Nanobody variants against a gammaproteobacterial two-component response regulator

Target sequence: MRSKLLIVEGNQDIAGILADYFEVQGAEVDFATNGELGFKLALESNFDAIILDLMLPKMDGLSVAKELRKQGCTTPILMLTALDDKQDLLNGFESGADDYLAKPFDLDVLNARISALIKRQQGRRSLRHIKIRQPRVKHG

Starting nanobody, numbered sequentially rather than by an antibody scheme: QVQLQESGGGLVQAGGSLRLSCAASGNSISDFPTGWYRQAPGKEREFVAAIFLLGNTLYADSVKGRFTISRDNAKNTVYLQMNSLKPEDTAVYYCASLGGEYWGQGTQVTVSS

In silico complex, binder last:
Amino acid sequence: MRSKLLIVEGNQDIAGILADYFEVQGAEVDFATNGELGFKLALESNFDAIILDLMLPKMDGLSVAKELRKQGCTTPILMLTALDDKQDLLNGFESGADDYLAKPFDLDVLNARISALIKRQQGRRSLRHIKIRQPRVKHG
Amino acid sequence: QVQLQESGGGLVQAGGSLRLSCAASGNSISDFPTGWYRQAPGKEREFVAAIFLLGNTLYADSVKGRFTISRDNAKNTVYLQMNSLKPEDTAVYYCASLGGEYWGQGTQVTVSS
């Protein structure tokens, strides 16, 4: 089954490496260079998972994750972070992210964690889905 | 409905240790990232530690190296092992889902000089 991934990453070199890697693995990849675009795409399309950088132009990754959950989005989110960025996550913190991975990271480790989150979410949806899931993308 | 119940708080001398437990009911503790928060009198609630769905952990700088969060899925419980306690650690400690959806009622930890 072909996974559909959203990569929200402001560094184009990193983003290109990620897109190439996951496309070779057979994933369909969409791409956002800043948090505002990432937020919009995540609401307008059905992704199986989101790889979300913490430090993003326009809207940081914490804000993206928080606002997505406020909109009812349950898509798995794996946050990418530099070690120093974790401390900014922590003060007064509530997070919509399901997992994180510190930079620098191993691509195979990233893939394994993303695959685990996708499998887990698919199992949850099967067990909990009594009614048709309601999309949260309504305002343009 | 998920319910979270903290236990293990109490009075301890500086340098001592306590282990807090957060027992979940209504859902599996493995279904959501779980965090510990604390609130001292007159202060805002602050983040202490989190354990994510796949086992990664995060700690506030003030507790790093002294506190350890862990999860036992068979017991449906998250733990906070608190070592080398300081008077500044005195607070009500809350277990919560990391997204803020579910909160326990808190357990008091008091660290005396």
């Amino acid at each position: 089954m072909r996974s559909k991934l959203l990569i929200v990453e402001g560094n184009q070199d990193i983003a290109g490496i990620l897109a190439d890697y996951f496309e070779v693995q057979g994933a369909e990849v969409d791409f956002a260079t800043n948090g505002e675009l990432g937020f919009k795409l995540a609401l307008e399309s059905n992704f199986d998972a989101i790889i979300l950088d913490l430090m993003l132009p326009k809207m940081d990754g914490l804000s993206v994750a928080k606002e997505l959950r406020k909109q009812g989005c349950t898509t798995p989110i794996l946050m990418l972070t530099a070690l120093d960025d974790k401390q900014d996550l922590l003060n007064g913190f509530e997070s919509g992210a399901d997992d994180y991975l510190a930079k620098p990271f191993d691509l195979d480790v990233l893939n394994a964690r993303i695959s685990a989150l996708i499998k887990r979410q698919q199992g949850r949806r099967s067990l909990r889905h009594i009614k048709i899931r309601q999309p949260r993308v309504k305002h343009g | 409905q998920v319910q979270l119940q903290e236990s293990g708080g109490g009075l301890v001398q500086a340098g001592g240790s306590l282990r807090l437990s957060c027992a979940a009911s209504g859902n599996s503790i493995s279904d959501f990232p779980t965090g510990w928060y604390r609130q001292a009198p007159g202060k805002e609630r602050e983040f202490v530690a989190a354990i994510f769905l796949l086992g990664n952990t995060l700690y506030a700088d003030s507790v790093k190296g002294r506190f350890t969060i862990s999860r036992d899925n068979a017991k449906n419980t998250v733990y906070l092992q608190m070592n080398s306690l300081k008077p500044e650690d005195t607070a009500v400690y809350y277990c919560a889902s990391l997204g803020g959806e579910y909160w326990g009622q808190g357990t008091q930890v008091t660290v005396s000089s």

All structures and binding effects described here are computed predictions, not laboratory measurements.

1. L54Q was predicted to weaken binding severely. In the starting design, L54 of the binder's CDR2 lay against target D99, R113, A116 and L117, whereas the glutamine variant could not be placed reliably on the target. A polar amide probably suited the nonpolar surface of A116 and L117 poorly. The starting sequence remained the working design.

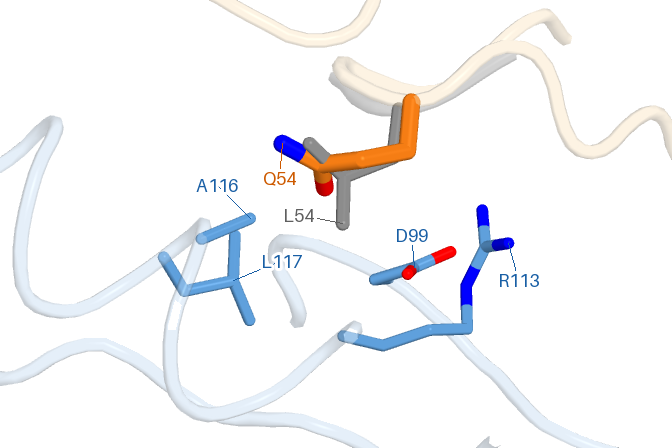
L54Q laid onto the earlier pose near target D99, R113, A116 and L117, with the old side chain in gray, the new one in orange and target residues in blue. Dashes in these pictures mark polar contacts in a single prediction; the text follows the consensus of the predictions, so the two can differ.

2. After P33R+L58S, predicted affinity fell far below that of the working design. Binder P33 in CDR1 had rested on target D98, and L58 in CDR2 on target K86 and L90. No dependable binding position emerged. Serine may have been too small and polar to cover L90, but the bulky arginine could also have contributed. Both edits were dropped.

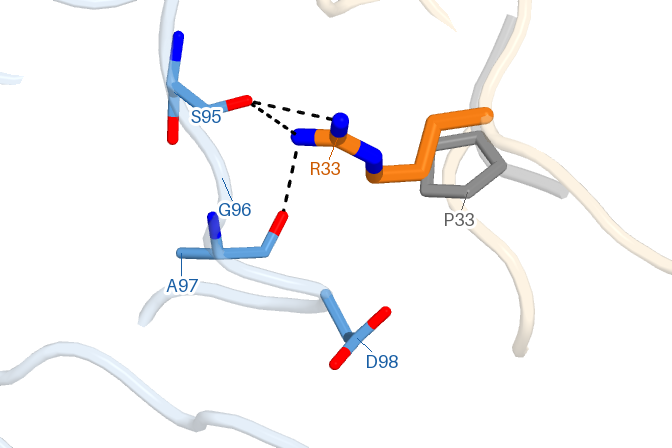
P33R beside target S95, G96, A97 and D98.

3. With A50L+N56Q, the modelled complex was more stable. In CDR2, A50 had made no consistent contact, while L50 reached target L90 and F93. Q56 kept the asparagine's hydrogen bonds to target D99 and the Y100 backbone, and added another to Y100 and a contact with R113. The binder shifted: its P33 and Y37 settled against target F93, Y37 traded its hydrogen bond from the F93 backbone to E94, F47 left F93, and T57 lost its bond to Y100. Better hydrophobic cover and a longer polar reach could each explain the gain. This pair became the working design.

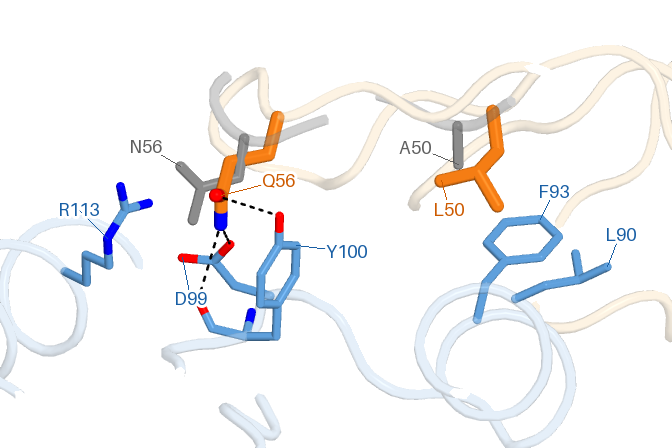
A50L+N56Q with target L90, F93, D99, Y100 and R113.

4. In the G35P+Y102H variant, the computed association was weaker than in the working design. Proline in CDR1 turned a marginal contact with target F93 into a firm one, while histidine in CDR3 lost the tyrosine's faint contact with target P135. Binder Y37 also came off F93, and L50 off target L90. Proline may have disturbed its neighbours, though the two effects were not separated. Neither edit was kept.

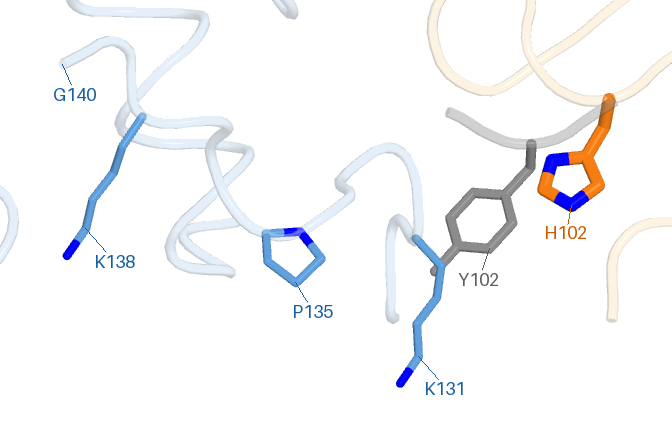
Y102H near target K131, P135, K138 and G140.

5. The L53Y+A96D variant was expected to lose much of its affinity, and its placement was uncertain. L53 in CDR2 had formed a backbone-to-backbone hydrogen bond with target D98 and nestled against D98, L117 and R120. Binder A96 in CDR3 had only grazed target F93. Tyrosine may have been too large for its site, or aspartate unwelcome beside a hydrophobic patch. The pair was discarded.

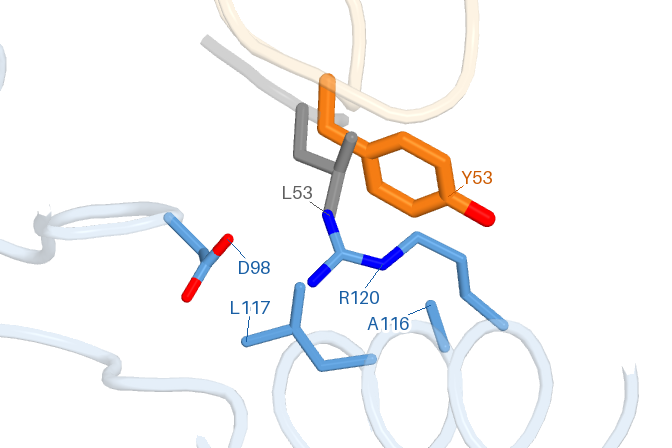
L53Y with target D98, A116, L117 and R120.

6. T34L greatly weakened predicted binding and was not kept. T34 in CDR1 had merely brushed target F93, yet the leucine variant had no well-defined position on the target. So minor a contact did not explain the loss, which may have involved the shape of the binder's own loop.

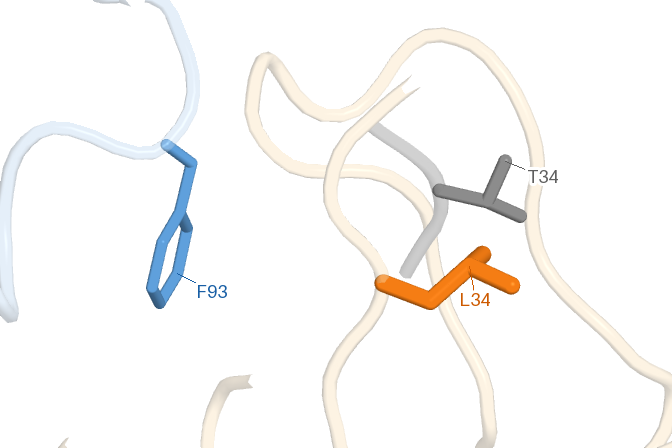
T34L beside target F93.

7. Computed affinity dropped sharply after L50F+L54P, and no trustworthy arrangement was found. The edits replaced two CDR2 leucines, one covering target L90 and F93 and the other lying against D99, R113, A116 and L117. Phenylalanine could have crowded the first site, while proline both shortened the side chain and constrained the backbone at the second. Both leucines stayed.

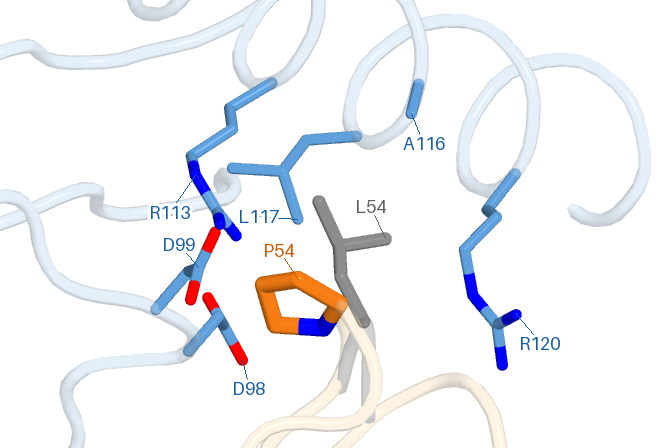
L54P laid onto the earlier pose, with target D98, D99, R113, A116, L117 and R120.

8. L53V+Q56T left the predicted complex less stable. V53 preserved the leucine's backbone bond to target D98 and its contacts with D98, L117 and R120. T56 still touched target Y100 but lost the glutamine's hydrogen bonds to D99 and Y100 and its contact with R113. Binder S30 gained a hydrogen bond to target R120, and F52 reached L89. The contacts suggested that threonine was too short, although valine could not be cleared. Neither was adopted.

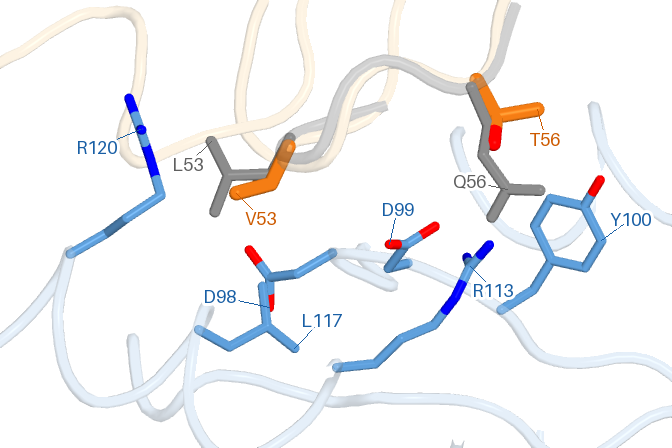
L53V+Q56T with target D98, D99, Y100, R113, L117 and R120.

9. In the L50A+L53V variant, modelled binding was much weaker than in the working design. V53 again kept the leucine's partners, but A50 touched only target F93 and no longer L90. Binder F52 lost target D99 and Q56 lost R113, while S30 bonded to R120 and Y37 leaned on E94. This was consistent with position 50 needing a leucine's reach, though valine was never tested alone. The working design was unchanged.

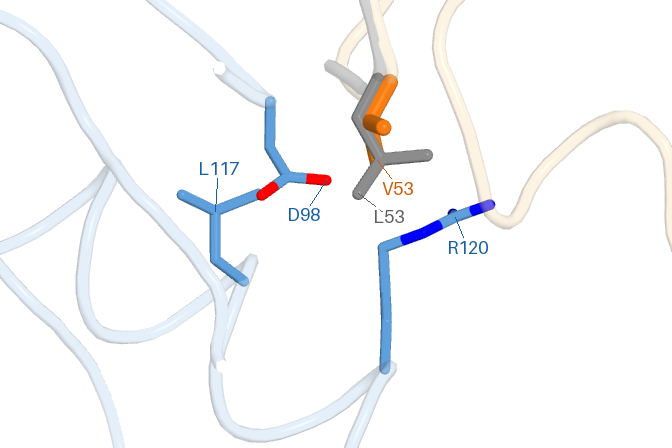
L53V with target D98, L117 and R120.

10. The T34V variant was predicted to lose affinity heavily, and it could not be positioned with any certainty. Valine is nearly the size of threonine, so bulk was an unlikely cause, and the slight contact with target F93 offered no explanation. Both valine and leucine removed a hydroxyl, hinting that this CDR1 position preferred some polarity. T34 was retained.

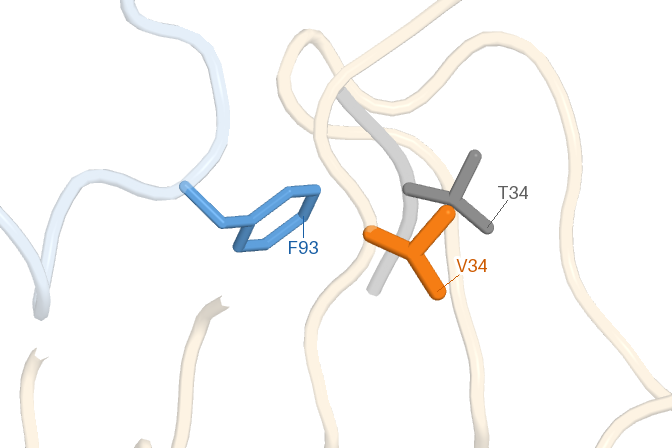
T34V beside target F93.

11. L54K+L58G was computed to weaken binding drastically, leaving no credible binding mode. Lysine brought a positive charge to the site bordered by target R113, A116 and L117. Glycine removed the side chain that had covered target K86, L89 and L90. Either loss of hydrophobic surface in CDR2 could have been responsible, and both edits were rejected.

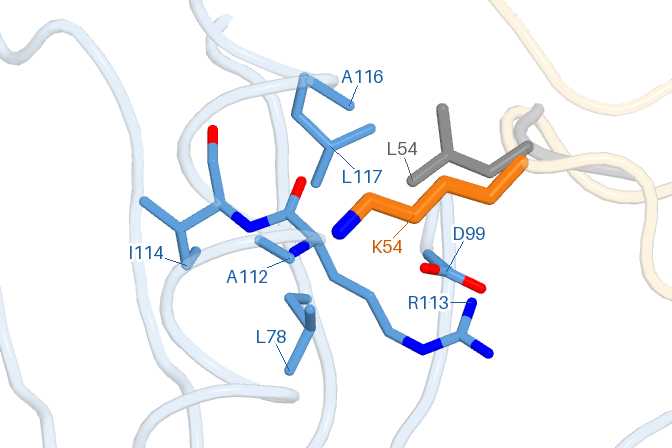
L54K laid onto the earlier pose, with target D99, R113, A116 and L117 among the surrounding residues.

12. Predicted affinity after P33R+F52H was far lower than for the working design, and the binder's position was unresolved. P33 had touched target F93 and D98, while F52 in CDR2 had spanned target F93, D99 and Y100. The smaller, more polar histidine may have been a poor partner for those aromatic residues, but its effect was confounded with the arginine's. Neither edit was carried forward.

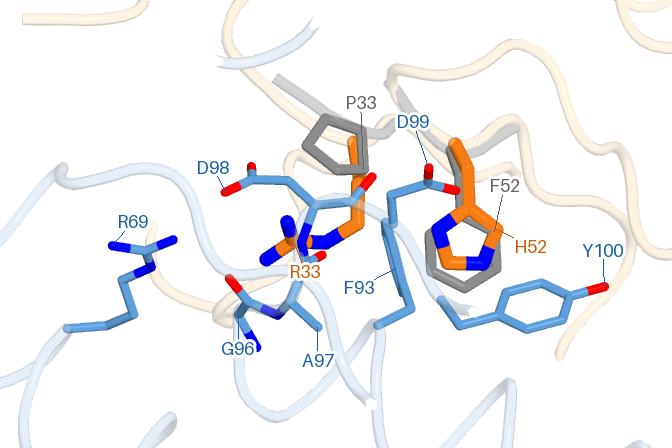
P33R+F52H laid onto the earlier pose, with target R69, F93, D98, D99 and Y100 among the residues drawn.

13. Following S30R+L54P, the modelled complex was far less stable. R30 in CDR1 kept the serine's backbone hydrogen bond to target R120. P54 still met target D99 and R113 but no longer A116 or L117. The binder moved, and its L53 also lost target L117, D31 lost R124 and F52 lost D99, while F52 gained L89 and Y102 gained I130. Uncovering A116 and L117 was a plausible cause, in line with the other position 54 variants, though arginine may have added to it. The pair was dropped.

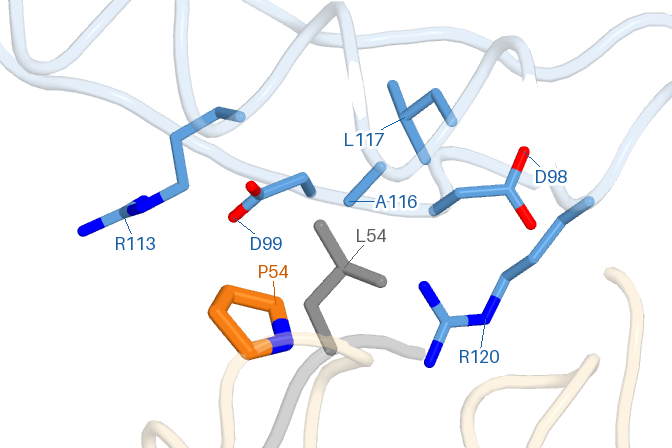
L54P with target D98, D99, R113, A116, L117 and R120.

14. With P33R alone, the predicted association was weaker than in the working design. Arginine kept the proline's contacts with target F93 and D98, added G96 and formed a salt bridge with D98. However, it also came close to the like-charged target R69, and binder Y37 lost its contact with F93. These costs apparently outweighed the salt bridge, so P33 stayed. The loss was smaller than in variants 2 and 12, suggesting that L58S and F52H had done harm of their own.

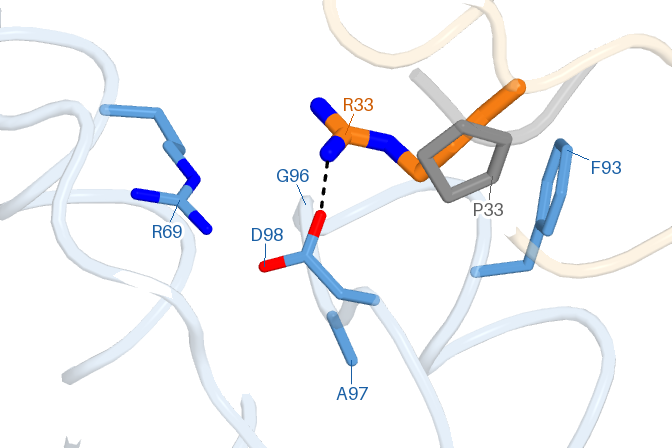
P33R with target R69, F93, G96, A97 and D98.

15. The G35A+L50T variant was expected to lose a great deal of affinity. A35 lost the glycine's light touch on target F93, and T50 held neither L90 nor F93. The binder shifted, with P33 and Y37 leaving F93 and Y37 losing its hydrogen bond to E94. Binder L98 and G99 regained the backbone bonds to target S95 seen in the starting design, but these apparently could not replace the hydrophobic cover. Neither edit was kept.

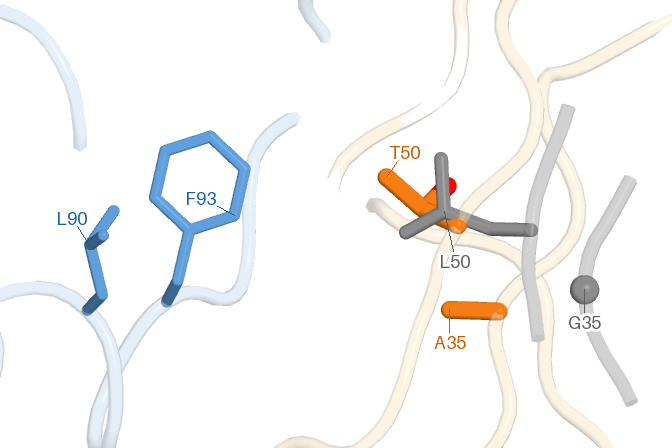
G35A+L50T with target L90 and F93.

16. L98N improved predicted binding and joined the working design. L98 in CDR3 had lain against target F93 and S95 in the starting design but had no stable partner in the working design. Asparagine made only a glancing contact with target R69, too little to explain the gain. Replacing an unused hydrophobic side chain with a polar one may have helped.

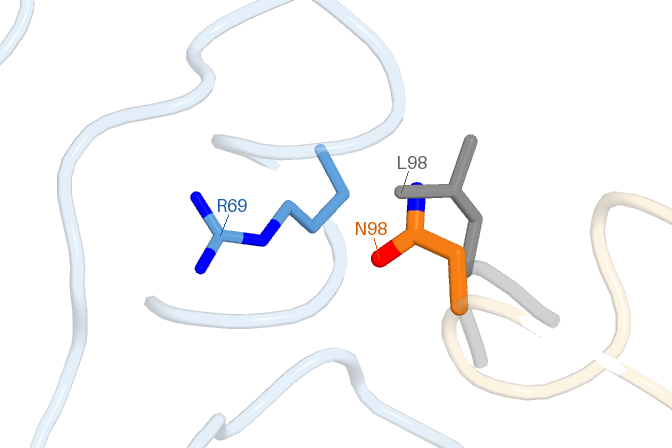
L98N near target R69.

17. Computed affinity rose after S30F+T34R, and both CDR1 edits were kept. F30 gave up the backbone bond to target R120 and only skimmed Q121 and R124, while R34 remained marginal at F93. Binder D31 exchanged its salt bridge and backbone bond with target R124 for a salt bridge with R120. L53 gained a backbone bond to R120, and N98 settled against F93 as Y37 left it. The benefit seemed indirect and could not be assigned to either edit. Arginine did fit the idea that position 34 preferred polarity to small size.

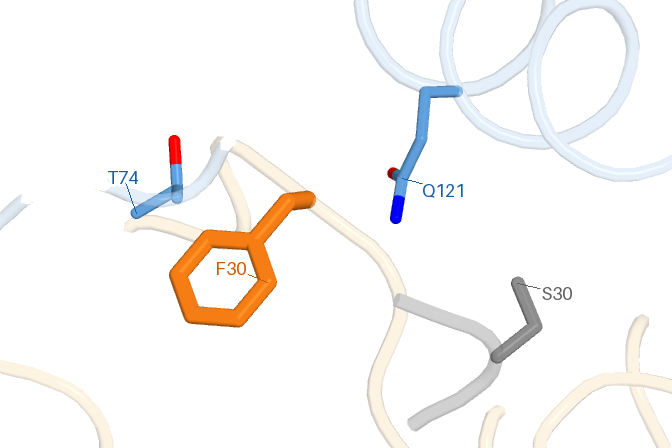
S30F near target T74 and Q121, with the previous binder laid onto the new pose.

The best design was variant 17, carrying S30F+T34R+A50L+N56Q+L98N. It was predicted to bind far better than the starting nanobody, with a confidently modelled interface.

Final sequence: QVQLQESGGGLVQAGGSLRLSCAASGNSIFDFPRGWYRQAPGKEREFVALIFLLGQTLYADSVKGRFTISRDNAKNTVYLQMNSLKPEDTAVYYCASNGGEYWGQGTQVTVSS

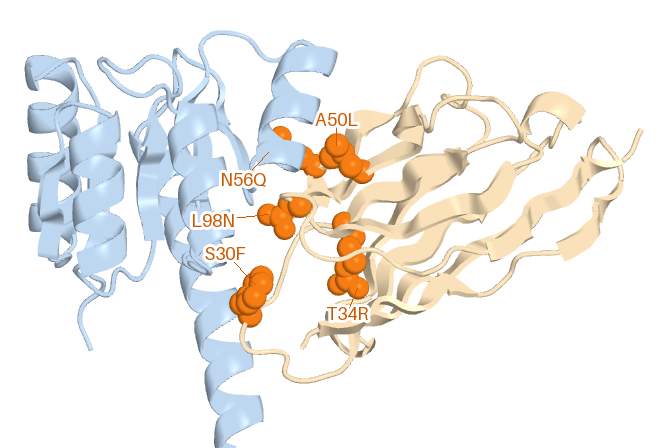
The final complex, with the target in pale blue, the binder in pale orange and side chains that differ from the start as orange spheres.

The predictions favored a hydrophobic CDR2 supported by polar contacts. Binder L50 and L58, with framework F47, covered the target patch formed by L89, L90 and F93. F52 lay between target F93 and Y100, and L53 and L54 covered L117, with L54 also reaching A116. Leucine at 54 had the most direct support, since the other hydrophobic positions were changed only in pairs.

Around this core, the models favored a glutamine at binder position 56, long enough to bond with target D99 and Y100, an acidic D31 facing target R120, and proline at 33. Asparagine was preferred at binder position 98, where it finally bonded with target D98 and the backbone of G96 and A97. Framework Y37 and D61 engaged target E94 and K86, respectively.

The predictions argued against polar, charged or proline replacements at binder position 54, arginine at 33 near target R69, and leucine or valine at 34. With less certainty, they also disfavored shrinking the side chains at 50, 52, 56 and 58, or placing aromatic rings at 50 and 53. Added hydrogen bonds or salt bridges did not rescue variants that lost contact with target L90, F93 or L117.